User: The target is a CENP-V/GFA domain-containing protein.

Target sequence: MTELKTYTGGCHCGKVRYEVKVDLSNPVVMCNCSRCSKLGAMLAFAPVDQLTLKEGGDVLTDYQFNKKVIHHVFCSVCGIESFARGVGPNGQEMCAINVRCLDDVDIDALKTMKVDGKSL

Starting minibinder: QKHRRLRVRIALDEKTRTFILKFRRINEDGEIVDDKEEVFYFDINGNEVTEEPKSGILGKSFTVEVDDTNMTISELAKRLQIIYYLIPQ

Backbone model:
């Protein structure tokens, strides 16, 4: 069952604020790759047109590594990565949303899916 | 198949742009519990195709362990395709 909802979220210092429509009823992803394991990120995915940046575009830093196809976007003031951007399977621009940064979400109630990213 | 855990390996055949999903059943410790492997193929729009891609040029692959899900194979495939592109590389 699809439960697409609009959430607000942001970084720790409050300079980055956004809204995103995403379905959290399906498992969120926990990946064991070198960056994700350090972040502790829990990821949900949405097309980029479902994310609206409200504030903080001027403090966002773009980090890329490995094959440099994913844009890891974090607040330059407090270091929190609220989302990443990339291109999906049919050329659609997508966001990987760090659900830990969403307001009013009980992260302990979310179902998770473990992805083995170390073998990439 | 109650309380079944699945290990799914996903790869993209780069020339045919066809995703190959291979499912194995696993126990609570992550060990494969039989030698049956189910194989499905999907195009980049998430539509199942029946013909095995013949090019043999595979891109990256990764595995996912999936517990007790109500998702259909098609729904899972679409989600795994997105993950394939957006997992940090």
């Amino acid at each position: 069952m699809t439960e697409l909802k609009t959430y607000t979220g942001g970084c720790h210092c409050g300079k980055v604020r956004y809204e995103v429509k995403v379905d959290l009823s399906n498992p969120v992803v926990m990946c064991n790759c070198s960056r994700c394991s350090k972040l502790g990120a829990m990821l949900a995915f949405a097309p980029v047109d479902q994310l609206t940046l409200k504030e903080g575009g001027d403090v966002l830093t773009d980090y890329q590594f490995n094959k440099k196809v994913i844009h890891h976007v974090f607040c330059s003031v407090c270091g929190i990565e609220s989302f990443a951007r990339g291109v999906g399977p049919n050329g659609q621009e997508m966001c990987a949303i760090n659900v830990r940064c969403l307001d009013d979400v009980d992260i302990d109630a979310l179902k998770t899916m473990k992805v083995d990213g170390k073998s990439l | 198949q109650k309380h079944r855990r699945l290990r799914v390996r996903i790869a993209l055949d780069e020339k045919t742009r066809t995703f190959i999903l291979k499912f194995r059943r696993i126990n609570e410790d992550g060990e494969i519990v039989d030698d049956k492997e189910e194989v499905f193929y999907f195009d980049i729009n998430g539509n199942e195709v029946t013909e095995e891609p013949k090019s043999g040029i595979l891109g990256k692959s990764f595995t996912v362990e999936v517990d007790d899900t109500n998702m259909t194979i098609s729904e899972l495939a679409k989600r795994l395709q997105i993950i394939y592109y957006l997992i940090p590389q």

Model: Every structure and effect on binding described here is computed, not measured in a laboratory.

User: Binder loop residue N45 grazes target N90, and helix residue I82 rests on target F45 and M94. Tell me what the mutations N45H and I82L do to affinity.

Model: They leave predicted affinity about unchanged. Both residues keep their partners, and leucine probably offers much the same hydrophobic surface as isoleucine. The template, meaning the best design so far, remains the starting sequence.

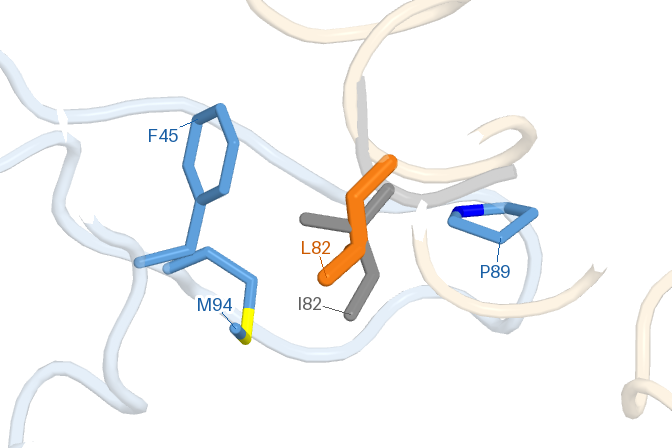
I82L is shown with the old side chain gray, the new one orange, and target F45, P89 and M94 blue. Throughout, dashed lines are the polar contacts of just the one model drawn; only those that persist from model to model count as bonds in the text.

User: Binder loop residue K60 lies against target L120. How would binding shift with K60W?

Model: It is predicted to hold steady, so the template stays. W60 still touches target L120, while binder F62 loses that contact, which may cancel any benefit from the larger ring.

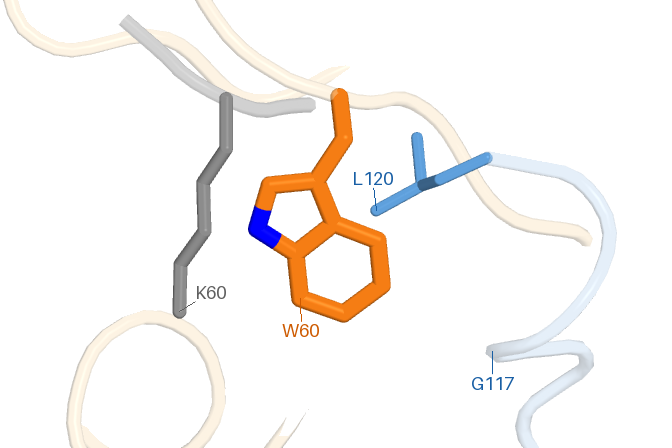
K60W is shown with target G117 and L120.

User: Binder E65, in strand 4, pairs backbones with target K114. In the binder's helix, R79 touches target N26, and L86 meets target F45, G86 and M94. Do E65K, R79E and L86K improve affinity?

Model: No, predicted affinity drops sharply, and the template stands. No reliable bound arrangement emerges. Burying lysine's charge in a hydrophobic patch is a plausible cause, though the two charge reversals could contribute.

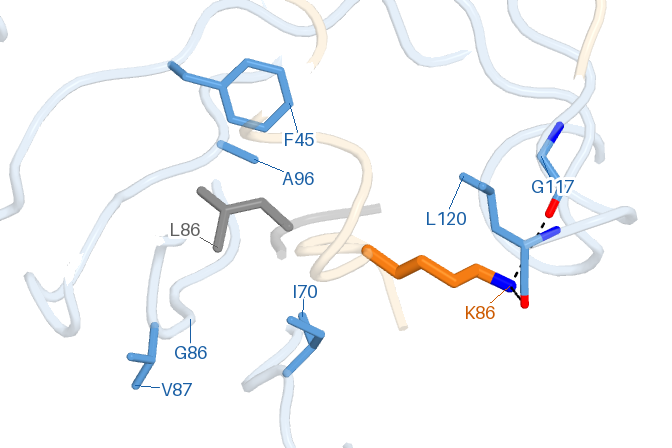
L86K is shown with target F45, I70, G86 and A96.

User: In the binder's loops, M71 touches target P27, while Q89 touches target V69 and bonds through its backbone to target N66. Where does M71F with Q89Y stand against the template?

Model: About level in predicted binding, so neither is kept. F71 adds target N26 and M113. Y89 retains the hydrogen bond and trades target V69 for C33 and G117. The wider reach brings no evident advantage.

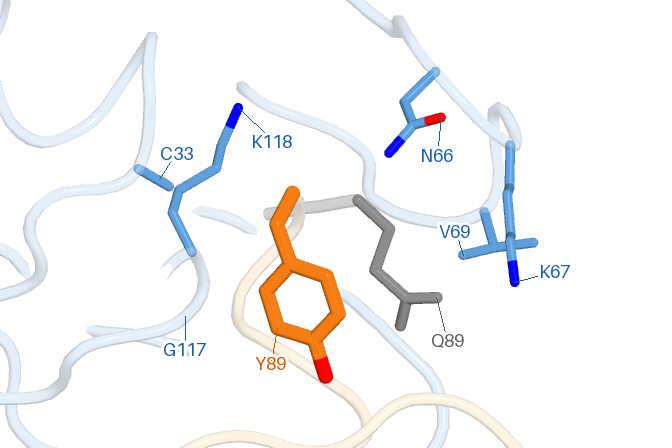
Q89Y is shown with target C33, N66, V69 and G117.

User: Back in the binder's helix, R79 touches target N26, and L86 meets target F45, G86 and M94. Tell me what R79L and L86M do to affinity.

Model: They raise predicted affinity, and both enter the template. L79 settles against target M113, and M86 adds target A96 to leucine's partners. Hydrogen bonds appear from binder D67 to target T112 and from binder N45 to target N90. Leucine plausibly suits its nonpolar neighbour, and flexible methionine may fit its patch better, but their contributions cannot be separated.

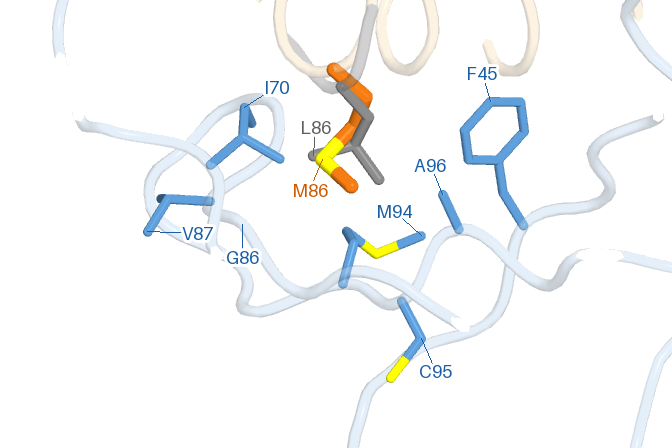
L86M is shown with target F45, G86, M94 and A96.

User: Binder L79 touches target M113, helix residue I83 meets target V29, F45 and M113, and loop residue I87 meets target V29, C31, L43 and F45. How would binding shift with L79A, I83L and I87F?

Model: It is predicted to weaken, so the template stays. A79 scarcely reaches target M113, and L83 loses it. F87 exchanges target V29 and F45 for C33 and C36, and binder D67 loses its bonds to target T112. Poorer coverage of the hydrophobic surface may be responsible.

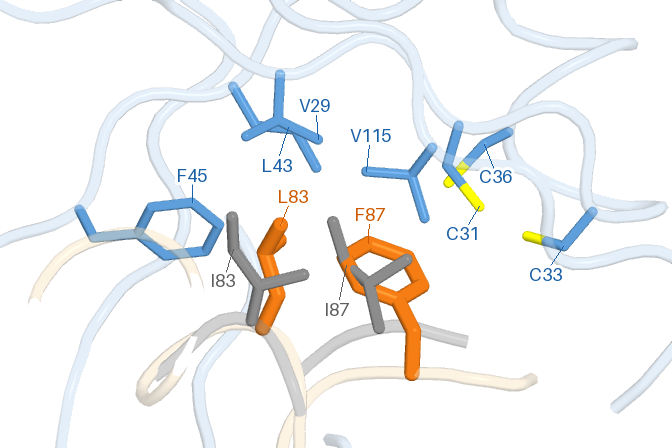
I87F and I83L are shown with target V29, C31, C33, C36, L43 and F45.

User: Binder loop residue D67 touches target K111 and hydrogen-bonds to T112, while binder D68 bonds through its backbone to target K111. Binder M86 covers target F45, G86, M94 and A96. Do D67Y, D68Y and M86H improve affinity?

Model: No, predicted affinity falls steeply, and none is kept. The binder cannot be placed with confidence. Bulky tyrosines may disrupt the loop's bonding, and polar histidine may suit the hydrophobic patch poorly.

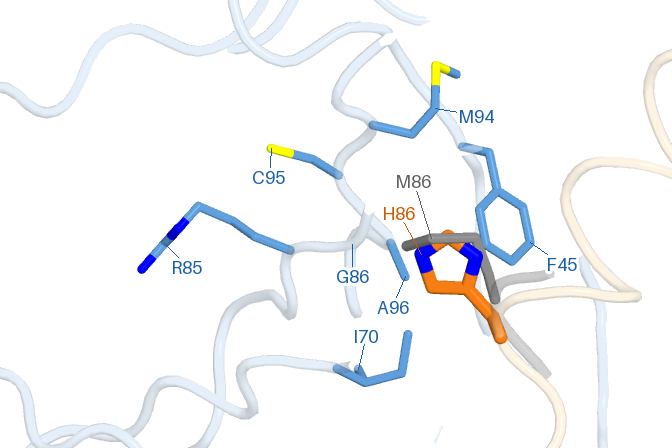
M86H is shown with target F45, G86, M94 and A96.

User: Binder V64, in strand 4, sits against target M113 and V115. Where does V64A stand relative to the template?

Model: Ahead in predicted binding, and it becomes the template. Alanine touches the same residues, so the contacts alone do not explain the gain. Perhaps a smaller side chain lets the binder and target strands sit together more comfortably.

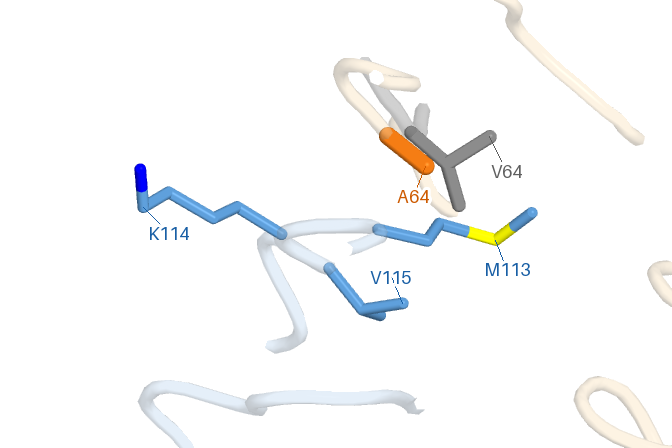
V64A is shown with target M113, K114 and V115.

User: On binder strand 4, F62 touches target V115, and A64 touches target M113 and V115. Binder D68 bonds to target K111. Tell me what F62M, A64Y and D68Q do to affinity.

Model: They lower predicted affinity and are dropped. M62 only brushes target G117, Y64 keeps just target V115, and Q68 has no stable partner. Backbone bonds to target K114 and T112 disappear, suggesting that tyrosine may wedge the strands apart.

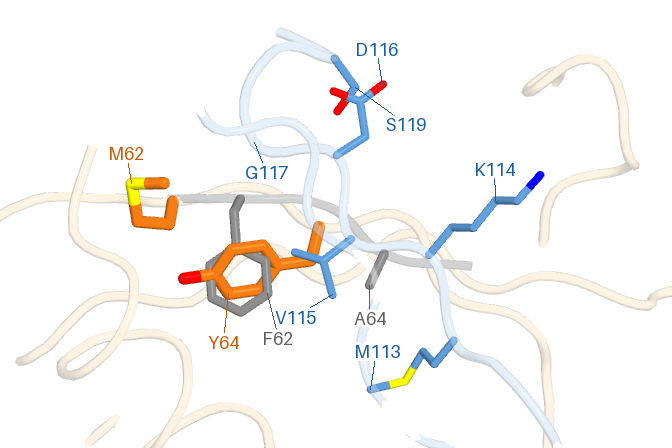
A64Y and F62M are shown with target M113, K114, V115 and G117.

User: Binder N45 bonds to target N90. Binder A64 and I83 both touch target M113 and V115, with I83 also on target V29 and F45. How would binding shift with N45H, A64T and I83E?

Model: It is expected to weaken greatly, so the template holds. H45 keeps its bond, and T64 adds one to the backbone of target K114. However, E83 retains only target V29 and F45, and binder D67 loses its bonds to target T112. A carboxylate on nonpolar surface is a likely cost, possibly alongside crowding at position 64.

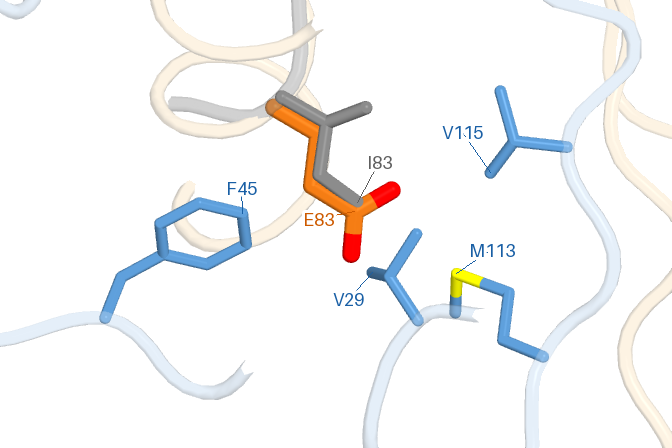
I83E is shown with target V29, F45, M113 and V115.

User: Binder E65 pairs backbones with target K114. Does E65Y improve affinity?

Model: No, predicted affinity is steady, and the template keeps glutamate. Y65 makes the same backbone bond, with some contacts shifting elsewhere. This position probably tolerates the swap because it binds through its main chain.

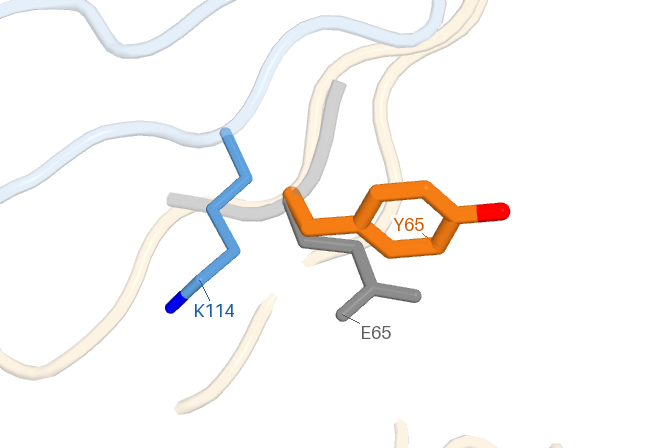
E65Y is shown with target K114.

User: Binder A64 touches target M113 and V115, while binder D67 touches target K111 and bonds to T112. Where does A64E with D67Q stand against the template?

Model: Far behind in predicted binding, so both are discarded. E64 bonds to the backbone of target D116 but loses target M113, and Q67 makes no lasting contact. Binder T63 and E65 lose their backbone pairing. A larger, charged residue at 64 and a detached loop could both help peel the strand away.

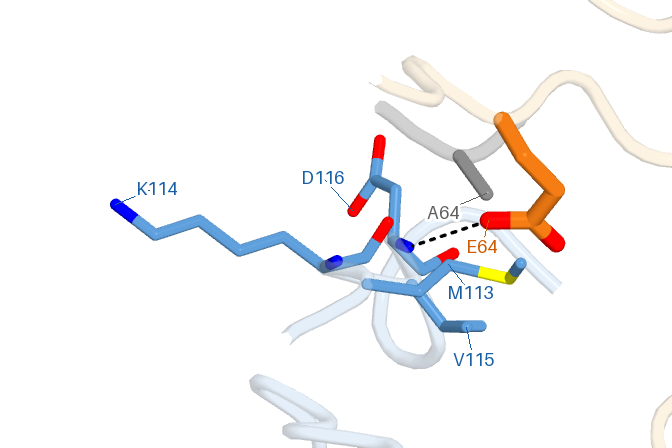
A64E is shown with target M113, K114, V115 and D116.

User: Binder V66, in strand 4, touches target M113. In the binder's helix, I83 meets target V29, F45, M113 and V115, and Y85 lies on target G88 and P89. Tell me what V66I, I83V and Y85F do to affinity.

Model: They raise predicted affinity, and all three join the template. I66 and F85 keep their partners, V83 touches only target F45, and binder T63 gains target L120. The contacts do not readily explain the gain. Redistributing hydrophobic bulk may improve the fit, but no single mutation can take the credit.

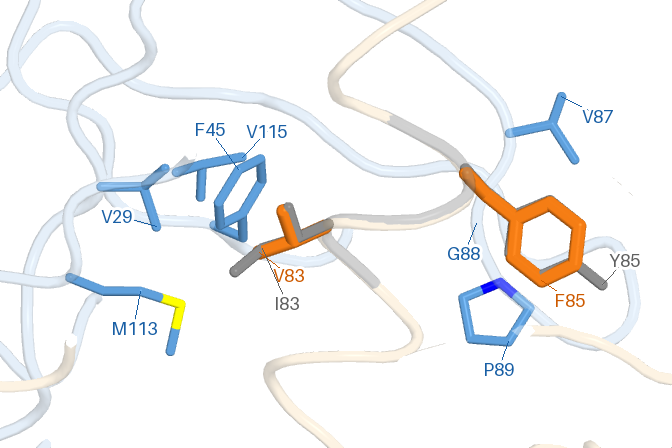
I83V and Y85F are shown with target V29, F45, G88, P89, M113 and V115.

User: Binder N45 bonds to target N90, A64 touches target M113 and V115, and F85 lies on target G88 and P89. How would binding shift with N45S, A64M and F85W?

Model: It is predicted to weaken greatly, leaving the template as it is. S45 loses the hydrogen bond. M64 and W85 keep their partners, and W85 even bonds to the backbone of target V87. The contacts hardly account for so large a drop, though the bigger side chains may strain the fit.

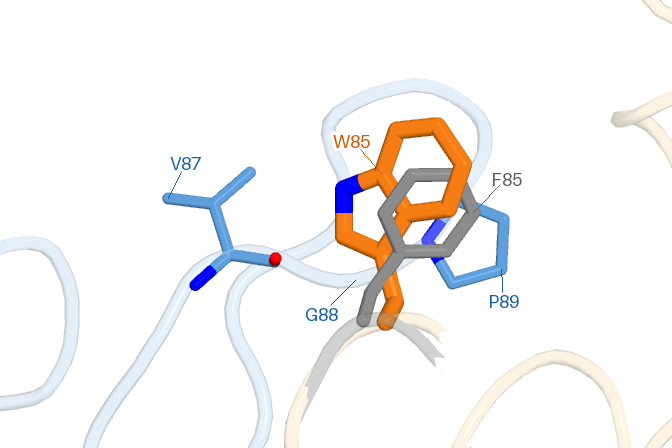
F85W is shown with target V87, G88 and P89.

User: Binder M86 covers target F45, G86, M94 and A96. Does M86S improve affinity?

Model: No, predicted affinity drops, so methionine stays. S86 reaches only target F45, and binder F85 loses target G88. Serine is probably too short and polar to fill this hydrophobic patch.

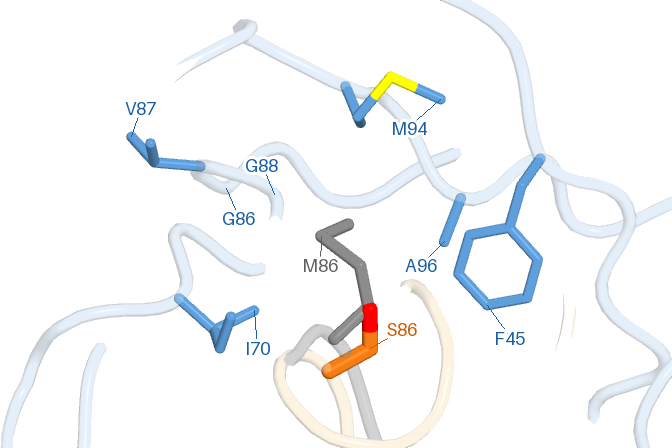
M86S is shown with target F45, G86, M94 and A96.

User: Binder loop residue I44 touches target N90, A64 meets target M113 and V115, and I87 meets target C31, L43 and F45. Where does the variant with I44L, A64I and I87L stand?

Model: Behind the template in predicted binding, so it is set aside. L44 and I64 keep their partners, but L87 retains only target C31, and binder V83 loses target F45. Leucine's different branching may fit less well, and isoleucine may crowd position 64.

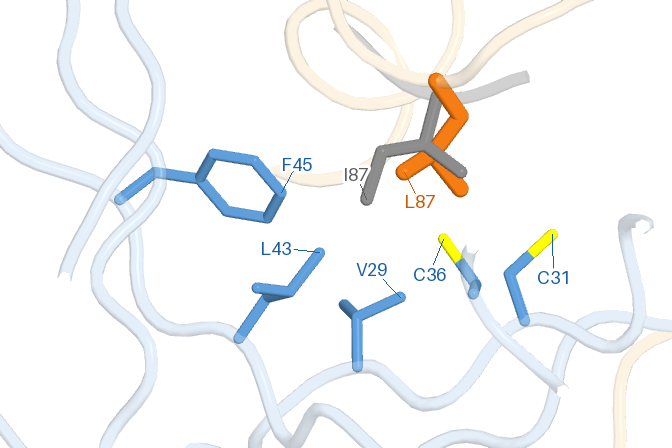
I87L is shown with target C31, L43 and F45.

User: Binder A64 touches target M113 and V115, and V83 touches target F45. Tell me what A64E and V83M do to affinity.

Model: They lower predicted affinity sharply, and neither is kept. E64 again leaves target M113 and bonds to the backbone of target D116, while M83 moves from target F45 to V29 and V115. Binder T63 and E65 lose their backbone pairing in both A64E variants, which points to glutamate as the likely disruptor.

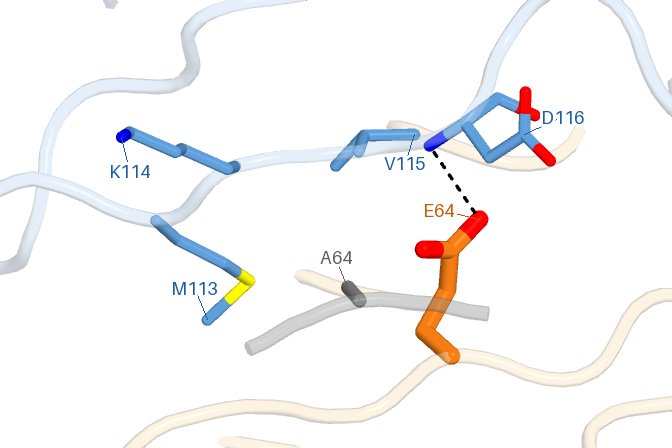
A64E is shown beside target M113, K114, V115 and D116.

User: Which design is best overall?

Model: The template carrying V64A, V66I, R79L, I83V, Y85F and L86M. It is predicted to bind far better than the start, with a confidently modelled interface.

Its sequence: QKHRRLRVRIALDEKTRTFILKFRRINEDGEIVDDKEEVFYFDINGNEVTEEPKSGILGKSFTAEIDDTNMTISELAKLLQIVYFMIPQ

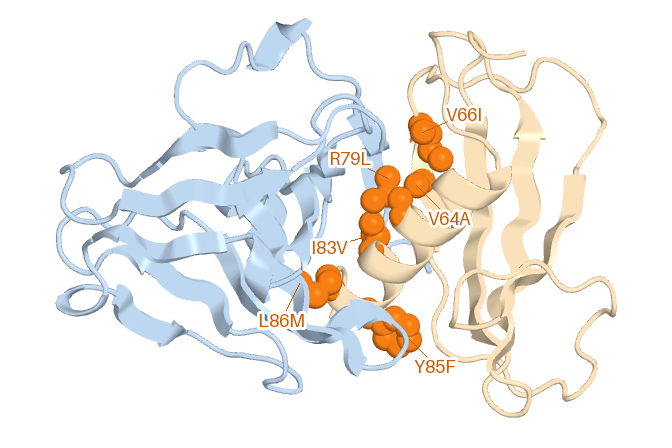
The whole complex is shown with the target pale blue, the binder pale orange, and side chains that differ from the start as orange spheres.

User: What does this target want from a binder?

Model: The predictions favor a paired strand beside a closely fitted hydrophobic helix. Binder T63, E65 and D67 make backbone bonds with target D116, K114 and T112, respectively. Position 65 tolerates tyrosine, whereas position 64 does best small: alanine beats valine directly, and every variant that enlarges it again fares worse, though always alongside other mutations.

On the helix, the predictions favor methionine at 86, against target F45, G86, M94 and A96, where serine alone is a setback. Binder position 82 appears to accept isoleucine or leucine. Binder I66 and L79 cover target M113, V83 meets target F45, and F85 lies on target G88 and P89, although these four are supported only in combination. Just past the helix, binder I87 reaches target C31, L43 and F45.

The predictions argue against bulk or charge at binder position 64, charged or polar residues at 83 and 86, and replacing D67 or I87, with most of that evidence coming from combined mutations. An extra contact or hydrogen bond does not by itself mean better predicted binding, especially when the strand pairing is lost.